Scientist: What surface does this antibody Fv cover on its target, a bacterial CheW-like domain-containing protein?

The target: MVDNKNEVAQDTPQEEKETEEIQQFIGIQLNNEIYGIPVEKIKTIVKPLRITSIPGTSPHIMGLMNLHGEILCVVDVRILLNMGKSVPTDNSRVVVIKTAEGPVGIFCDEVIDIYDIKEKNIEATLLTLSAEISAYIQGQIQVESGLMGILDIEKLLFKQEK

The starting design: VH: QVQLVESGPALVKPTQTLTLTCSFSGFSLSDYGMQVSWIRQPPGKALEWLALISYDDDKSYSSSLKTRLTISKDTSKSQVVLTMTNMDPVDTATYYCARVLEDEDTRLLYIDLWGRGTLVTVSS VL: QPVLTQPPSASGTPGQRVTISCSGSSSNIGNYYVSWYQQVPGTAPKLLIYGNSNRPSGVPDRFSGSKSATSASLAISGLQSEDEADYYCAARQLSPYPSLVFGGGTKLTVL

Predicted starting complex, target first:
Amino acid sequence: MVDNKNEVAQDTPQEEKETEEIQQFIGIQLNNEIYGIPVEKIKTIVKPLRITSIPGTSPHIMGLMNLHGEILCVVDVRILLNMGKSVPTDNSRVVVIKTAEGPVGIFCDEVIDIYDIKEKNIEATLLTLSAEISAYIQGQIQVESGLMGILDIEKLLFKQEK
Amino acid sequence: QVQLVESGPALVKPTQTLTLTCSFSGFSLSDYGMQVSWIRQPPGKALEWLALISYDDDKSYSSSLKTRLTISKDTSKSQVVLTMTNMDPVDTATYYCARVLEDEDTRLLYIDLWGRGTLVTVSS
Amino acid sequence: QPVLTQPPSASGTPGQRVTISCSGSSSNIGNYYVSWYQQVPGTAPKLLIYGNSNRPSGVPDRFSGSKSATSASLAISGLQSEDEADYYCAARQLSPYPSLVFGGGTKLTVL
Repeated sequence: MVDNKNEVAQDTPQEEKETEEIQQFIGIQLNNEIYGIPVEKIKTIVKPLRITSIPGTSPHIMGLMNLHGEILCVVDVRILLNMGKSVPTDNSRVVVIKTAEGPVGIFCDEVIDIYDIKEKNIEATLLTLSAEISAYIQGQIQVESGLMGILDIEKLLFKQEK
Repeated sequence: QVQLVESGPALVKPTQTLTLTCSFSGFSLSDYGMQVSWIRQPPGKALEWLALISYDDDKSYSSSLKTRLTISKDTSKSQVVLTMTNMDPVDTATYYCARVLEDEDTRLLYIDLWGRGTLVTVSS
Repeated sequence: QPVLTQPPSASGTPGQRVTISCSGSSSNIGNYYVSWYQQVPGTAPKLLIYGNSNRPSGVPDRFSGSKSATSASLAISGLQSEDEADYYCAARQLSPYPSLVFGGGTKLTVL
């Protein structure tokens, strides 16, 4: 690398920032596992507000939440993944997902961090996951706190009950 | 009248711990939506966000510096304290405290008032 | 390594219009409101624009802000010599707790 670019017959190939594709994920905790959701699918993350139950809905539908005038459905994804019902704590968060039908909240045990991941470092899902859960995982990546499964949130939210 | 004033200026030696106090008046950090943040600016360089503490005692830190930073508040004294461990000459900067407002719309977060800043010099 | 990208400098002559860009990602500008700060050398920054386009009291209407997708822009019309300053954009960052990210700043020179 030249230490003086004056100074140098300076050239334009300085798009070095874009040499590799970086994808951002929010890491959420469900049960004792970490799952990643692509940031581009997320509208925001909030503390749970009042959720008003809707009579007659499936168990995974927690109800409706009013987010500053925007009404959205909140889903218990632990129930969808057959992990048992979510238990609210001070660490609980609602991750608001952008969908074609409008925003949908997913109830999470905790939101861990945002991760910048080089796309090349995402590996195929390994056999440590149950068959039920692995159907909704697009890949996985080692992060400081363990393995993070990249969740196919749209497939999960719109899965057909059998 | 709303104002914030940083303690200092300070001269610290490498490896020492910096403690800065922000004293403010004209608002309460127990009021909904009120927050205080620390931002620094090395000489001739850009602003760098360090930490924030909210009215409900939520805290957030710069990811690159989080292991070195601690923010706390004393609402009865109208003070916010920043502690930064293991100081190094590259940490020489003007340090600002600032009031951050969050509106009912969770998408609105901004600084409406800055302190005058305090110079912290870390000797070489 | 600021999270938001601004040009390091901009210039114009008195009376002209200058724009300063601020580029981010879906984790900040894409989902959240942008604010702008003016810093005259040797002084603390001050709020210039909040909520993408709102001016606080005391800020001349020749300053305007806008946002599109993951980018924001500050426009200064009728450029004046006192507008020579550093300009910073900022936005909320997606996280479980409130946090801010800044641009690298743009030094505006009035010729």

Colleague: Mostly strands and adjoining loops. The light chain covers a hydrophobic patch of target I26, V39, I42 and I45, while the heavy chain meets target K47 and H68. Numbering is sequential along each chain. Every structure and outcome here is a computed prediction, not a measurement.

Scientist: What does light-chain Y97H do, in CDR-L3?

Colleague: It comes out ahead in the prediction and becomes the incumbent. Tyrosine only grazes target R93, whereas the smaller histidine hydrogen-bonds to it, which may explain the gain. Heavy-chain D58 also switches its salt bridge from target K47 to R93, and heavy-chain E104 settles against target H68.

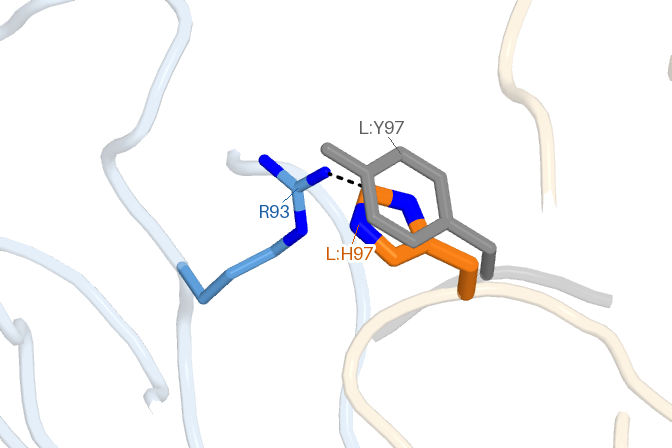
Light-chain Y97H beside target R93, with the old side chain gray, the new one orange and the target blue. Dashes in these pictures mark polar contacts in a single prediction; the discussion ignores those that don't recur across predictions.

Scientist: And heavy-chain Y32R + light-chain S95R?

Colleague: That mutant scores far below the incumbent, with no reliable pose. It removes a CDR-H1 tyrosine that stacks up against and hydrogen-bonds to target H68, and puts a charge where serine brushes target I45. Either could be responsible.

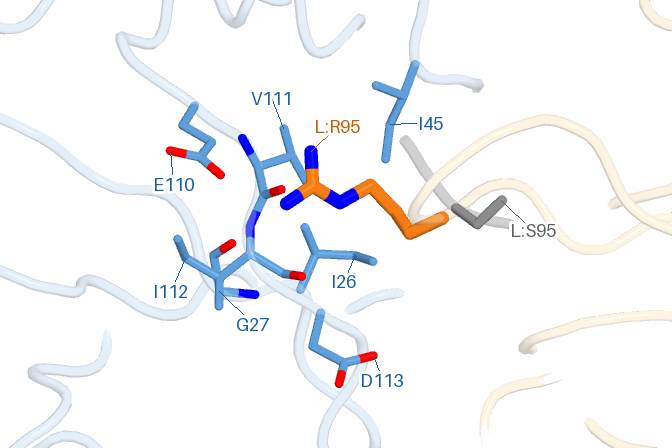
Light-chain S95R, laid onto the earlier pose, near target I26, I45 and D113.

Scientist: What about light-chain S95W?

Colleague: It scores about level, so serine stays. Tryptophan lies against target I45, V111 and D113, but heavy-chain Y32 loses its hydrogen bond, and the salt bridge to target K47 passes from heavy-chain D56 to D58. Gains and losses may cancel.

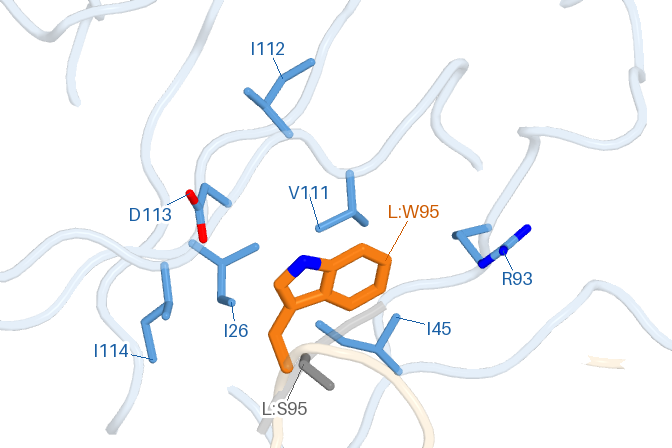
Light-chain S95W with target I45, V111 and D113.

Scientist: Heavy-chain D58E + light-chain L94V?

Colleague: Predicted affinity is lower. In CDR-H2, the longer glutamate forms salt bridges with target K47 as well as R93. But valine, on the hydrophobic patch, misses target T44, which leucine reaches, and heavy-chain Y32 loses its hydrogen bond. The added bridge apparently doesn't compensate.

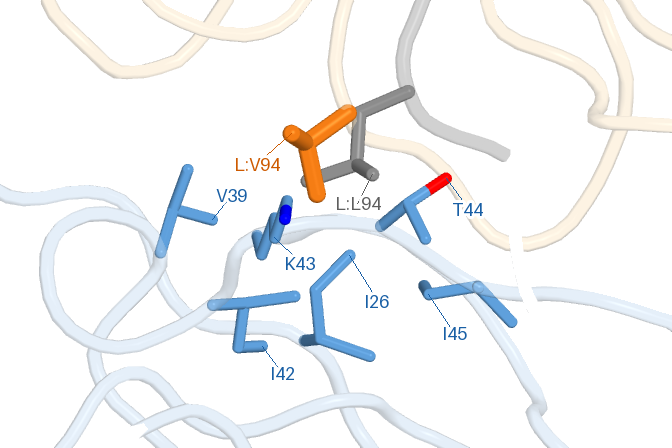
Light-chain L94V among target I26, V39, I42, T44 and I45.

Scientist: How does light-chain Y32E + S95I fare?

Colleague: It falls far behind in the prediction, and its placement is uncertain. This tyrosine, in CDR-L1, hydrogen-bonds to target T44. Losing it may be costly, though the branched isoleucine near target I45 could also matter.

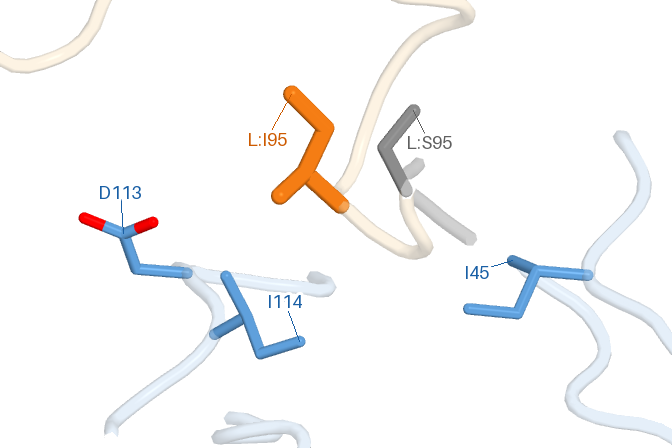
Light-chain S95I near target I45, D113 and I114.

Scientist: And light-chain S26K + Y32L?

Colleague: Far inferior by the score, again without a dependable pose. Leucine's side chain cannot hydrogen-bond to target T44, and a long, charged lysine replaces a serine that skims target Q24 and V39.

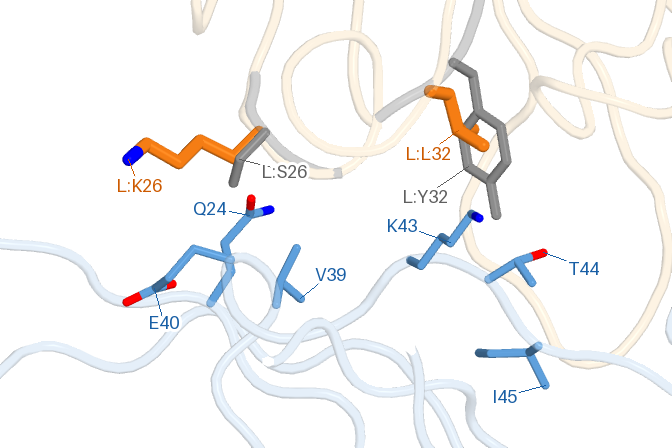
Light-chain S26K + Y32L with target Q24, V39 and T44.

Scientist: What happens with heavy-chain E104I + light-chain S26G?

Colleague: Predicted affinity is much lower, and no convincing pose emerges. The CDR-H3 glutamate rests on target H68 in the incumbent, and glycine may loosen CDR-L1, but such modest contacts don't explain so large a drop.

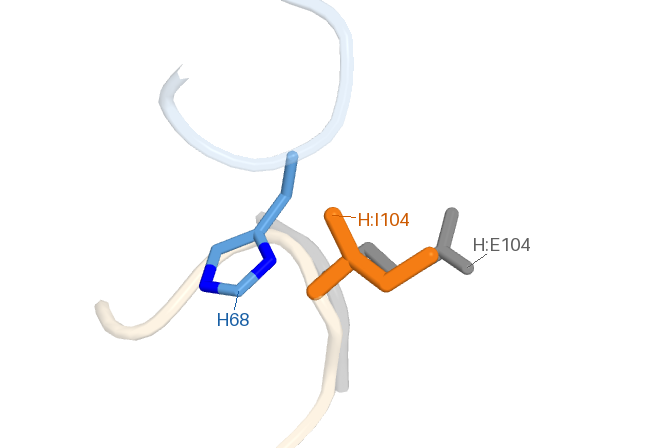
Heavy-chain E104I, laid onto the earlier pose, beside target H68.

Scientist: Light-chain Y32D + L94V?

Colleague: It scores far below the incumbent, with no trustworthy pose. The tyrosine bonded to target T44 goes, and the side chain on the hydrophobic patch shrinks. Acidic and hydrophobic replacements for light-chain Y32 have all fared badly, suggesting it matters, though each comes with another mutation.

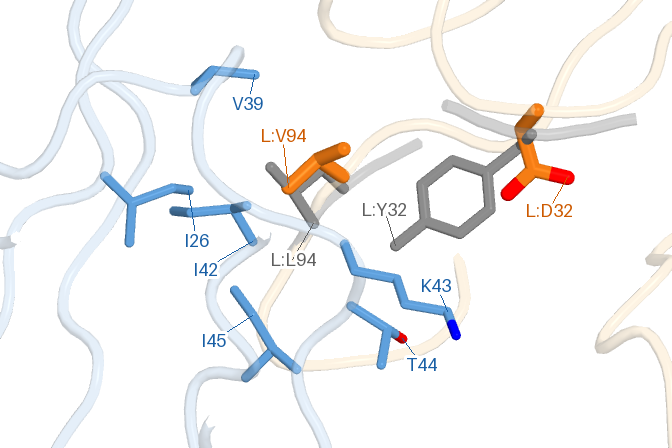
Light-chain Y32D + L94V with target I26, V39, I42, T44 and I45.

Scientist: What of heavy-chain Q35F + T106I?

Colleague: This mutant is superior by the score, and both mutations join the incumbent. In CDR-H3, threonine only brushes target T44, L67 and H68, while the larger, nonpolar isoleucine fits against them, although heavy-chain E104 leaves H68. Neither residue at heavy-chain 35 touches the target consistently. Better packing is a plausible cause, but phenylalanine could help indirectly.

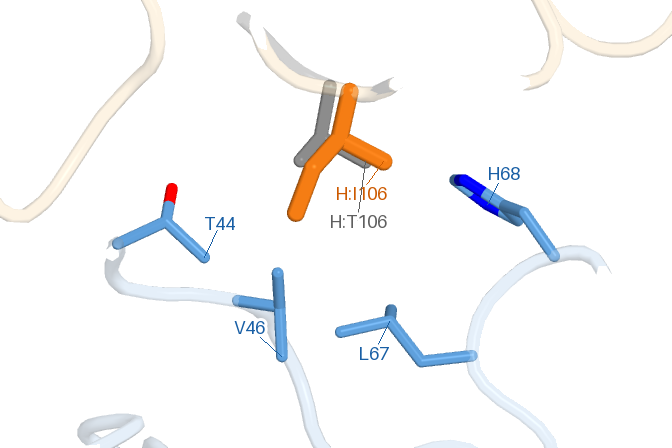
Heavy-chain T106I with target T44, V46, L67 and H68.

Scientist: And heavy-chain Y32F + light-chain S95L?

Colleague: It comes out far behind in the prediction. The pose shifts: phenylalanine, lacking the hydroxyl, leaves target H68 for K43, T44 and L67, while leucine meets target I26 and I114. Light-chain N31 and P96 lose their hydrogen bonds to target I42 and R93. The new packing seems a poor trade.

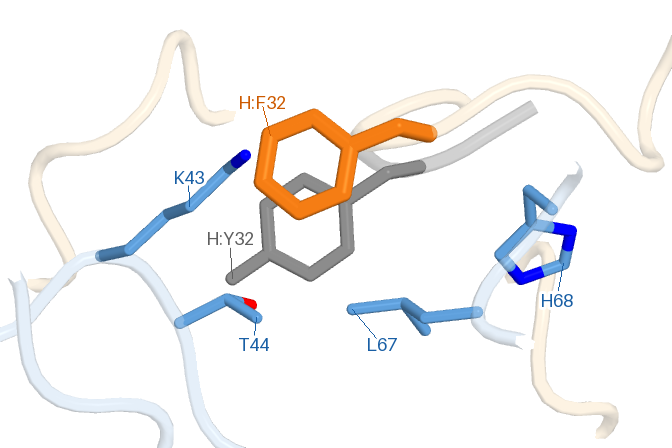
Heavy-chain Y32F, with the old binder laid onto the new pose, near target K43, T44, L67 and H68.

Scientist: What does the reversion, light-chain H97Y, do?

Colleague: Predicted affinity is lower, so histidine stays. Tyrosine leans on target R93 without hydrogen-bonding, though heavy-chain D58 regains its bridge to target K47. Histidine is thus favored in both backgrounds, probably for that hydrogen bond.

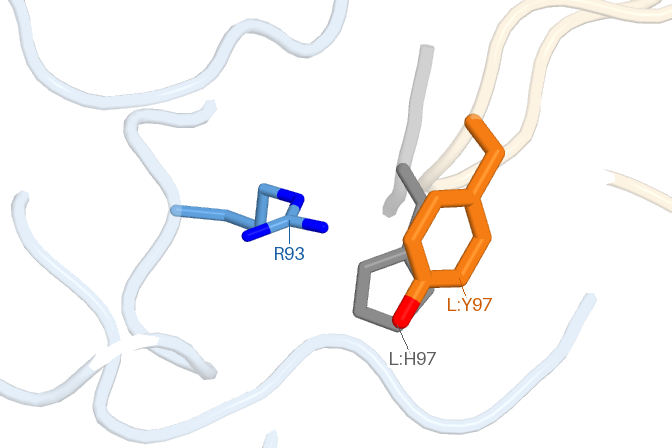
Light-chain H97Y beside target R93.

Scientist: Light-chain S26T + S95G?

Colleague: The pair scores above the incumbent and replaces it. Threonine, with its extra methyl, nestles against target V39, which serine only grazes. Glycine sits lightly by target I26 and I45 and may let CDR-L3 relax. Their shares can't be separated.

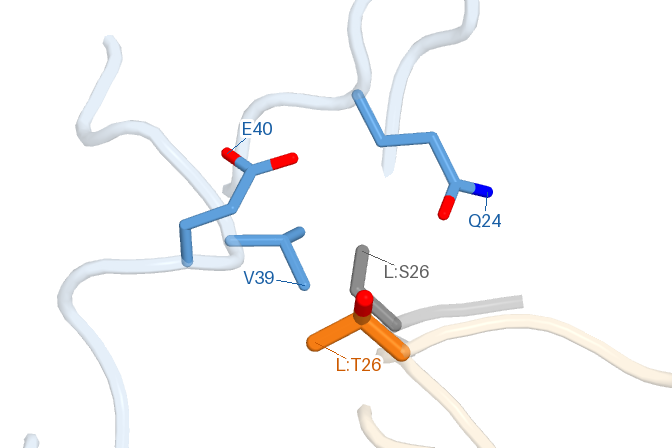
Light-chain S26T near target Q24, V39 and E40.

Scientist: How about light-chain N31Q?

Colleague: It is inferior by the score. Glutamine keeps asparagine's hydrogen bond to the backbone of target I42 and adds bonds to the target's V39 backbone and K98. The contacts don't explain the loss, though a longer side chain may cost more to immobilize.

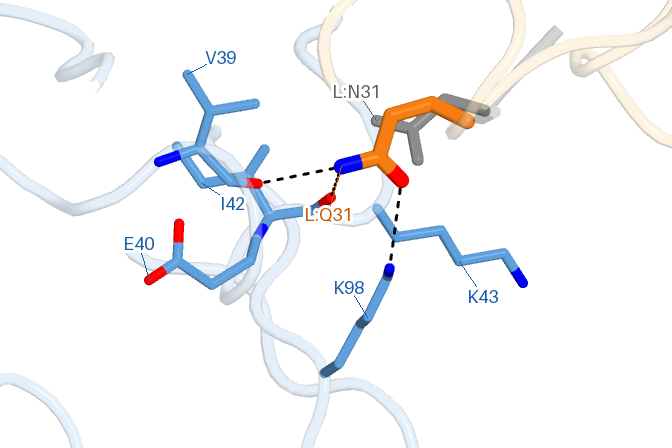
Light-chain N31Q with target V39, I42 and K98.

Scientist: And light-chain N54K, in CDR-L2?

Colleague: Predicted affinity is essentially unchanged, and the incumbent stands. Neither residue makes lasting contact with the target, so the new charge probably has little to act on.

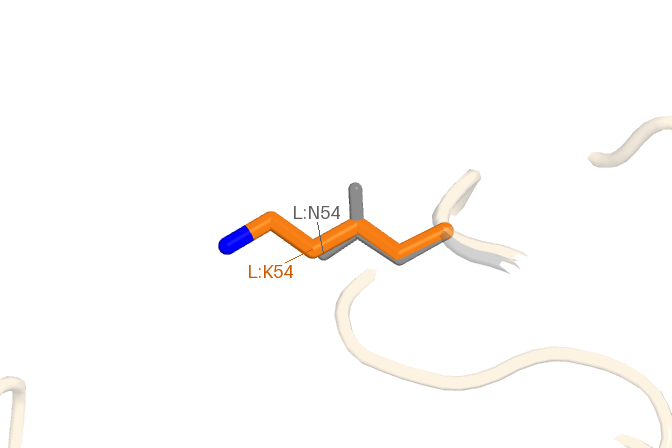
Light-chain N54K, with the old binder laid onto the new pose and no target residue close enough to draw.

Scientist: Light-chain P96H + H97K?

Colleague: That lands far behind in the prediction. Histidine at 96 preserves proline's backbone hydrogen bond to target R93 and its contact with V111, but lysine at 97 only skims R93, without a hydrogen bond. Like-charge repulsion and the loss of proline's rigidity may both contribute.

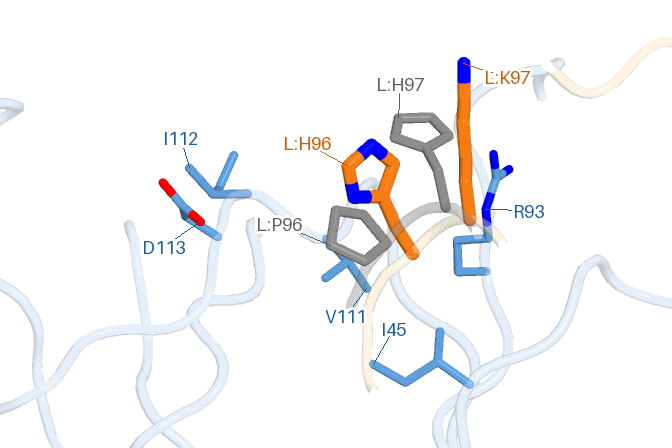
Light-chain P96H + H97K with target R93 and V111.

Scientist: And light-chain G95D?

Colleague: It scores far below the incumbent. Aspartate brushes target I45 and loses glycine's faint contact with I26. That small difference hardly accounts for it; a charge beside the hydrophobic patch is a likelier cause, since bulky tryptophan is tolerated here in an earlier background.

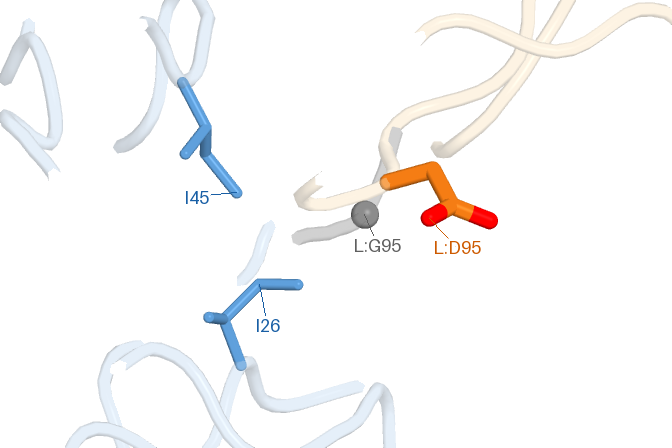
Light-chain G95D near target I26 and I45.

Scientist: Which design is best overall?

Colleague: The one with heavy-chain Q35F + T106I and light-chain S26T + S95G + Y97H. Its predicted affinity is far higher than the starting design's, and its interface is confidently modelled.

Its sequence: VH: QVQLVESGPALVKPTQTLTLTCSFSGFSLSDYGMFVSWIRQPPGKALEWLALISYDDDKSYSSSLKTRLTISKDTSKSQVVLTMTNMDPVDTATYYCARVLEDEDIRLLYIDLWGRGTLVTVSS VL: QPVLTQPPSASGTPGQRVTISCSGSTSNIGNYYVSWYQQVPGTAPKLLIYGNSNRPSGVPDRFSGSKSATSASLAISGLQSEDEADYYCAARQLGPHPSLVFGGGTKLTVL

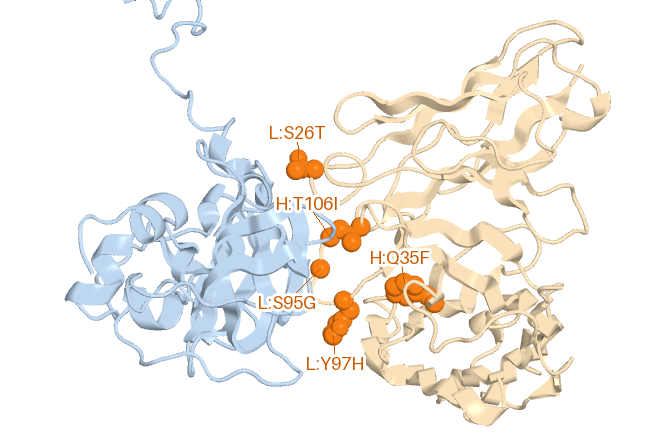
The whole final complex, with the target pale blue, the binder pale orange and side chains that differ from the start as orange spheres.

Scientist: So what does this target want from a binder?

Colleague: The predictions favor close nonpolar packing: light-chain L94 on the hydrophobic patch, light-chain T26 on target V39, and heavy-chain I106 against target T44, L67 and H68. Around that, they favor hydrogen-bonding tyrosines at heavy-chain 32 and light-chain 32, for target H68 and T44 respectively, and short polar light-chain S27 and N31 for target Q24 and the I42 backbone. Target R93 suits light-chain H97, the backbone of light-chain P96 and acidic heavy-chain D58, while heavy-chain D56 pairs with target K47.

They favor glycine at light-chain 95 and argue against charge there, against lengthening light-chain N31 and against tyrosine at light-chain 97. Lysine at 97 and replacing either tyrosine at 32 also look risky, though that evidence comes only from paired mutations. Extra contacts alone don't guarantee higher predicted affinity.